Designing a minibinder for a ProQ/FinO domain-containing protein

The starting design is a 64-residue minibinder that meets its target, a ProQ/FinO domain-containing protein from Betaproteobacteria, mainly through the end of its first helix and the loop after its third.

Target sequence: MPNIPQHRDPVLAQLIAAYPAFRDTRPLALGIHKLIMAAHPEIDKGALRKTLQRYTAATKYLKAIAAGGARFGLDGQPAGEITAEQQKQAADSVKERFRKQAEQRREMLKAQEHQTKLNQLVDKFKQR

Starting binder sequence: PSQRERARMLLEALKDWGAPQKDIRRAERLLREAKSDAELRRGIRELRRRVPAALVEVPNPDAQ

In the first helix, binder D16 forms a salt bridge with target K34 and a backbone hydrogen bond to target H33, while binder W17 lies against target H33, R49, L52 and Q53. Backbone hydrogen bonds link binder G18, R50 and A54 to target R49, Q53 and R71, respectively. Binder P52 rests on target Q53. Binder L55 sits among target L28, I32, L52 and T56, and its main chain hydrogen-bonds to that of target G31.

All structures here are predicted, and every effect comes from comparing computed interfaces, not from measurement. Each design is made from the running best and compared with it, and mutations always refer to the binder.

Design 1. What does V51L, in the loop just after the third helix, do to the starting design? Result: Computed binding goes up. Valine grazes target Q53, and the longer leucine also reaches target R49. Nearby, binder P52 settles against target L52 and the backbone of binder R49 bonds to target Q53. Binder D16 now hydrogen-bonds to target H33 through its side chain, though binder L55 loses its bond to target G31. Leucine may help by seating its neighbours. V51L is carried forward.

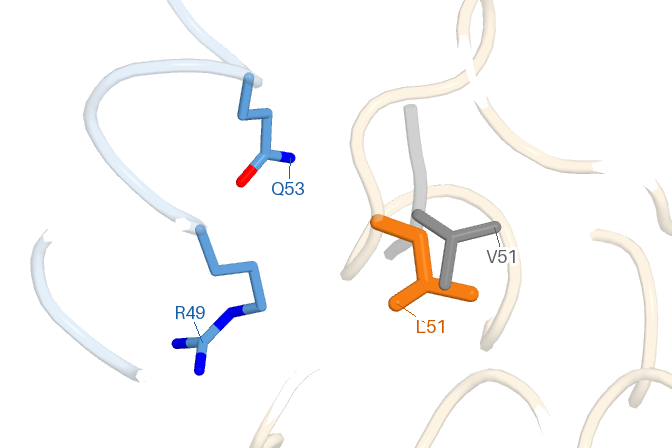
V51L beside target R49 and Q53, with the old side chain in gray, the new one in orange and target residues in blue. Dashes in these pictures mark polar contacts in a single prediction; the text goes by what most predictions agree on, which may be fewer bonds.

Design 2. How does the binder fare with A54P, further along that loop? Result: It is predicted to bind far more weakly. Alanine only brushes target L30, T56, Y61 and R71, whereas proline presses against target T56, Y61 and L62 and makes a backbone hydrogen bond to target R71. However, binder P52 leaves target L52, and the hydrogen bonds gained in design 1 give way to others. In this sequence, the local gain may come at the cost of fit elsewhere. The running best stands.

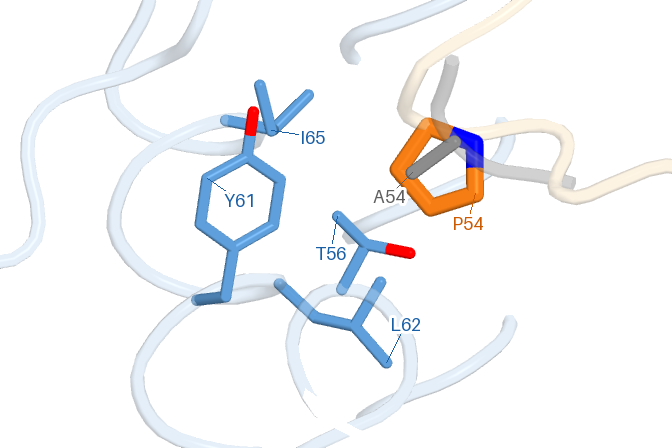
A54P with target T56, Y61, L62 and I65.

Design 3. What follows from D16S, in the first helix? Result: Predicted affinity falls. Aspartate packs against target H33, hydrogen-bonds to it and pairs with the positive charge of target K34. Serine manages a backbone hydrogen bond to that histidine and an ordinary one to the lysine, but cannot form a salt bridge. Binder P52 also slips off target L52. The missing negative charge is a plausible cause, and D16 is kept.

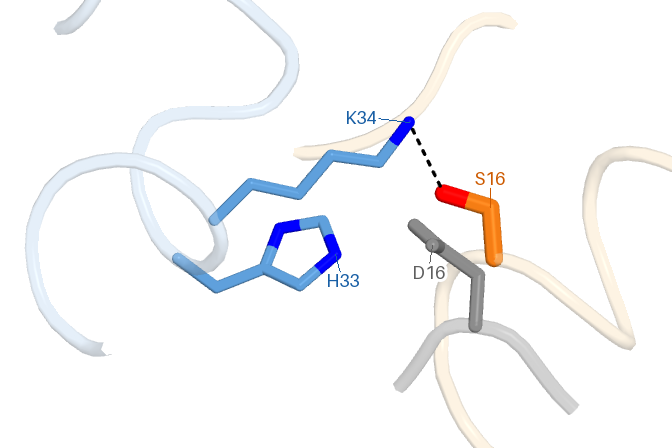
D16S with target H33 and K34.

Design 4. What is the effect of V56I+A63S, both in the binder's tail? Result: The pair outperforms the running best in silico. Valine has no lasting target contact, while the larger isoleucine just reaches the hydrophobic target L30. Alanine skims target E85, and serine skims both E85 and Q89, polar neighbours that could suit a hydroxyl group. These contacts are light, and neither mutation can be credited alone. The running best becomes V51L+V56I+A63S.

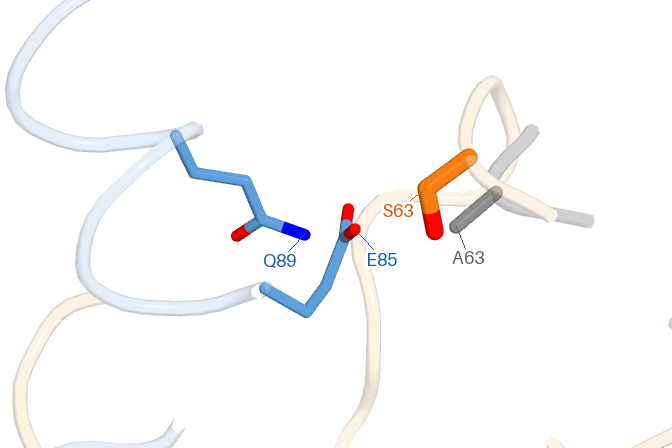
A63S with target E85 and Q89.

Design 5. What happens with W17F, which exchanges one aromatic residue for another in the first helix? Result: Computed binding goes down. Tryptophan spans target H33, R49 and L52. Phenylalanine keeps the contacts with H33 and R49, including a backbone hydrogen bond to the latter, but no longer packs against target L52. Binder D16 also loses hydrogen bonds to target H33 and K45. The smaller ring probably fills this site less well, and W17 stays.

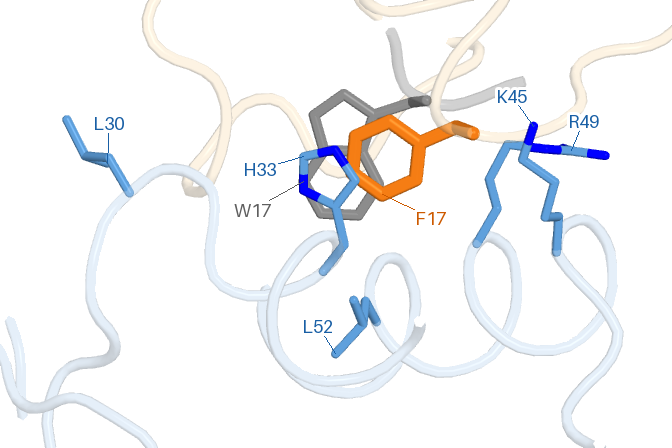
W17F with target L30, H33, K45, R49 and L52.

Design 6. How does D16E compare with the running best? Result: Predicted affinity is about the same. Glutamate gives up aspartate's hydrogen bonds to target H33 and K45, but lies against target K34 and preserves the salt bridge. Taken with D16S, this suggests that negative charge matters more here than exact side-chain length. With no clear gain, the running best keeps D16.

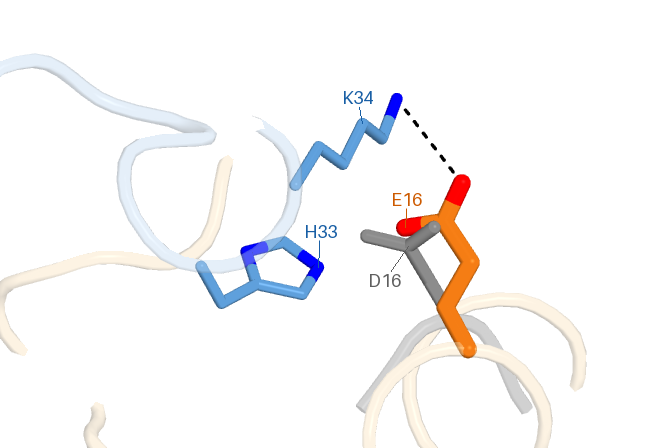
D16E with target H33 and K34.

Design 7. What does R48M, in the third helix, do? Result: By the model, the design is far less likely to bind. Neither side chain holds a steady contact with the target, so direct contacts do not explain the drop. Elsewhere, binder P52 comes off target L52 and the hydrogen bonds rearrange, with binder D16 losing its link to target K45. The arginine may support the binder's shape or charge balance, and it is retained.

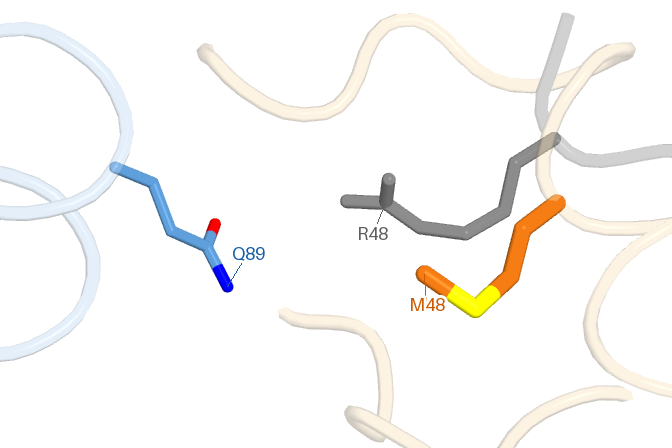
R48M with target Q89.

Design 8. What comes of R50H+P52S, where the third helix runs into the loop? Result: Computed binding goes down sharply. The binder shifts on the target, and histidine loses the arginine's light touch on target R49 and Q53. Proline rests on target L52 and Q53, but serine ends up against target Q89. A new salt bridge between binder R48 and target E85 does not compensate. Losing proline's rigidity may loosen the loop, though this design cannot separate the mutations. Neither is kept.

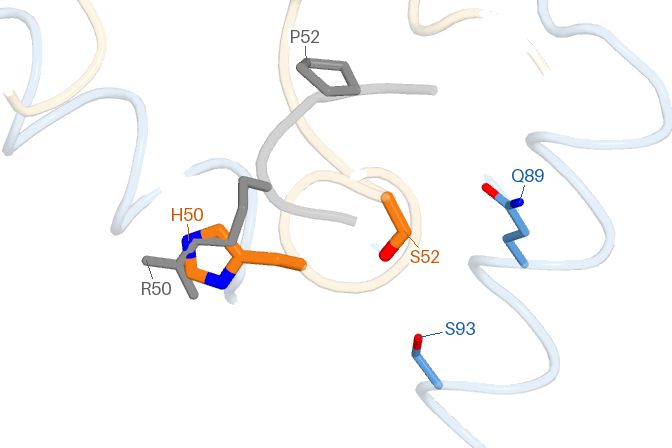
R50H+P52S with target Q89 and S93, the old binder laid onto the new pose.

Design 9. How does L51F, in the loop, fare? Result: It underperforms badly in silico. Leucine sits at the edge of target R49 and Q53, but with phenylalanine the model finds no reliable placement for the binder, so there are no new contacts to interpret. A broad, rigid ring may be a poor shape for this junction of helix and loop. Leucine remains.

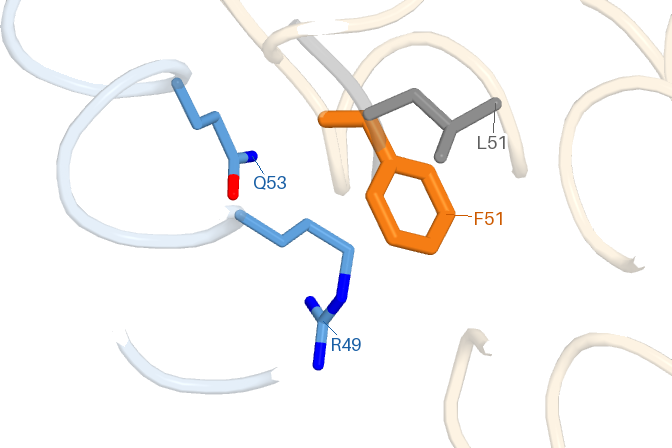
L51F laid onto the earlier design's pose, with target R49 and Q53.

Design 10. And what about L51M at the same position? Result: Predicted affinity falls steeply. Methionine is hydrophobic and close to leucine in size, yet it holds no steady contact with target R49, Q53 or any other target residue. Losing such light contacts hardly explains so large an effect. Leucine's particular branched shape may matter more than hydrophobicity alone, and the running best is unchanged.

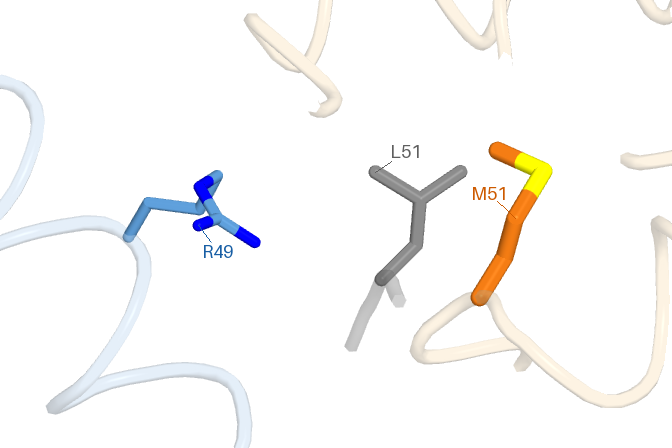
L51M with target R49.

Design 11. What does the loop mutation A54V bring? Result: The design is predicted to bind much more weakly. Valine goes beyond alanine's glancing contacts, nestling against target Y61 and I65 and forming a backbone hydrogen bond to target R71. Meanwhile, binder P52 loses target L52, binder R49 its bond to target Q53, and binder D16 its bond to target K45. As in design 2, filling this spot seems to displace neighbouring contacts. Valine is not adopted.

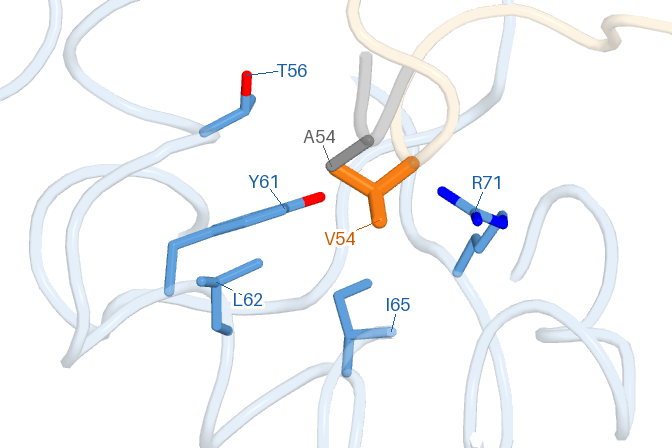
A54V with target T56, Y61, L62, I65 and R71.

Design 12. What is the outcome of L51I+P52N, at adjacent loop positions? Result: The model makes binding far less likely. No dependable pose emerges to compare with the running best, where these residues meet target R49, L52 and Q53. Isoleucine branches closer to the backbone than leucine, and asparagine is more polar and flexible than proline. Either change could unsettle the loop, and both are discarded.

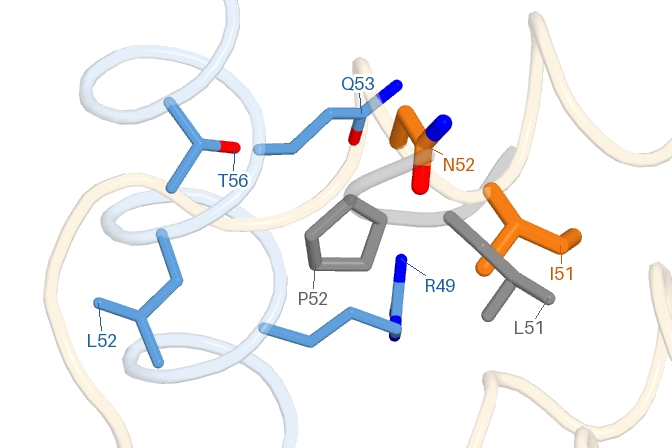
L51I+P52N laid onto the earlier design's pose, with target R49, L52, Q53 and T56.

Design 13. How does R49N+L55D, in the third helix and the loop, perform? Result: Computed binding goes down by a wide margin. Asparagine preserves the backbone hydrogen bond from binder position 49 to target Q53. Aspartate, however, abandons leucine's seat on target L28, L52 and T56 and merely grazes target L30 and H33. A charge is poorly suited to that largely hydrophobic patch, making L55D the likelier cause, although it is not tested alone. The running best stands.

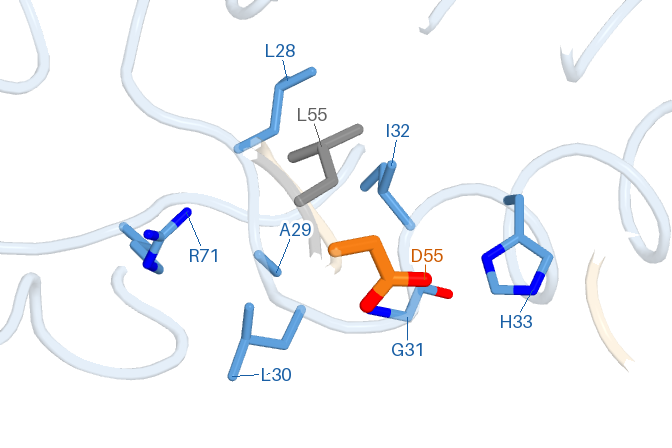
L55D with target L28, L30, G31, I32, H33 and R71.

Design 14. What does A19E, in the loop after the first helix, do? Result: Predicted affinity falls a long way. Alanine only brushes target R49, whereas glutamate lies against it and forms a salt bridge. The backbone of binder R50 also gains a hydrogen bond to that target arginine. These contacts look favorable and do not account for the outcome, a reminder that an added charge pair need not improve a design. A19 is kept.

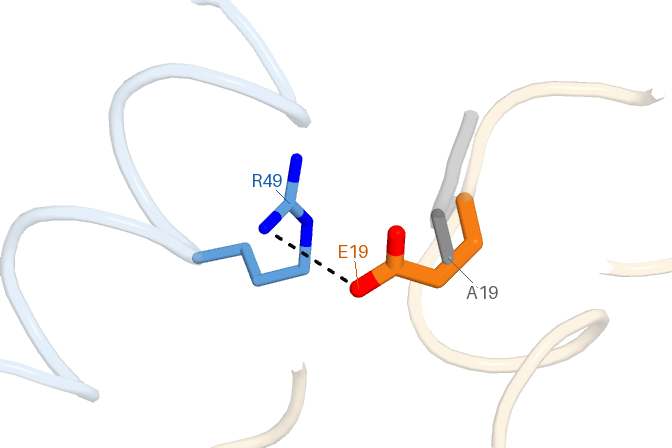
A19E with target R49.

Design 15. What happens with P52K+E57L, both beyond the third helix? Result: The pair greatly underperforms in silico. In the running best, binder P52 rests on target L52 and Q53, and binder E57 on target L30. The variant has no trustworthy pose. Leucine might seem a natural partner for target L30, but its effect cannot be separated from that of replacing proline with a long, charged lysine. Neither mutation is carried forward.

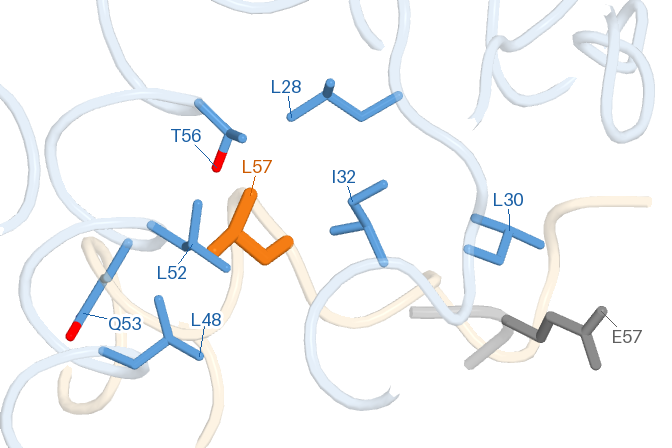
E57L laid onto the earlier design's pose, with target L28, L30, I32, L52, Q53 and T56.

Design 16. How does A54P fare on the present running best, V51L+V56I+A63S? Result: The design is predicted to bind more tightly. Proline turns alanine's glancing contacts into packing against target T56 and Y61, with a backbone hydrogen bond to target R71. Unlike in design 2, it does not pack against target L62, and the other contacts hold, including binder P52 on target L52. The backgrounds differ only by V56I+A63S, so one or both may let the loop accommodate the ring. A54P joins the running best.

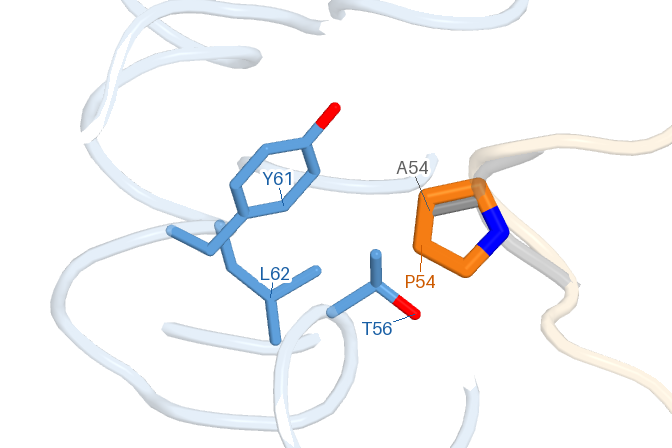
A54P with target T56, Y61 and L62.

Design 17. What does P52S do on its own? Result: Computed binding goes down heavily. Serine gives up proline's contacts with target L52 and Q53 and finds no steady replacement. Binder P54 leaves target Y61, and binder W17 and R49 lose their backbone hydrogen bonds to target R49 and Q53, respectively. A salt bridge from binder R48 to target E85 appears again without rescuing the design. Proline probably both supplies packing and holds the loop in shape, and it stays.

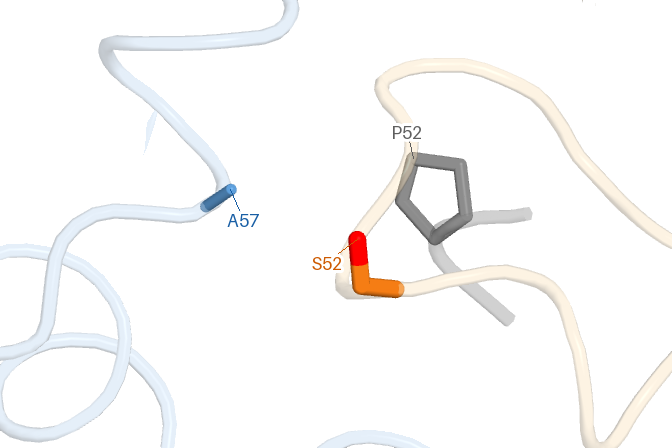
P52S with target A57, the old binder laid onto the new pose.

The best design overall is design 16, carrying V51L+A54P+V56I+A63S. It is predicted to bind far more tightly than the starting design, and the model is confident in its interface.

Final binder sequence: PSQRERARMLLEALKDWGAPQKDIRRAERLLREAKSDAELRRGIRELRRRLPAPLIEVPNPDSQ

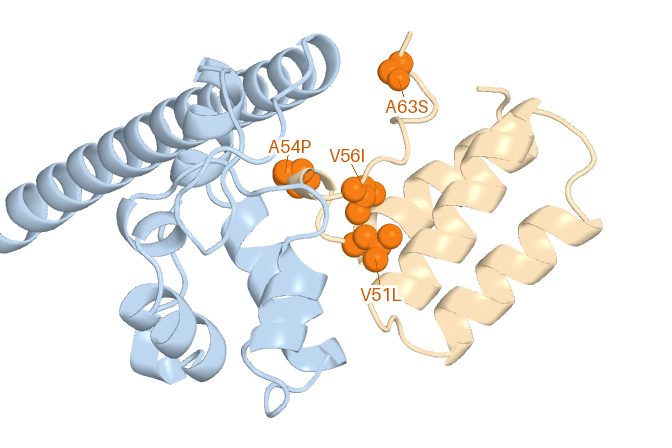
The whole final complex, with the target in pale blue, the binder in pale orange and the side chains that differ from the start as orange spheres.

Against this target, the predictions favor an acidic residue at binder position 16, either aspartate or glutamate, to pair with target K34. Beside it, they favor tryptophan at 17, large enough to span target H33, R49 and L52.

In the loop after the third helix, they favor leucine at binder position 51, proline at 52 against target L52 and Q53, and a hydrophobic residue such as leucine at 55 among target L28, I32, L52 and T56. Proline at 54 adds packing on target T56 and Y61, but is favored only with V56I+A63S present. In the final model, binder E57, N60 and S63 extend the interface over target L30, Q89 and E85, respectively.

The predictions argue against serine at binder position 16, a smaller ring at 17, glutamate at 19, methionine at 48, phenylalanine or methionine at 51, valine at 54, replacing the proline at 52 and, less certainly, a negative charge at 55. Overall, they favor mutations that add contact while leaving the neighbouring contacts in place.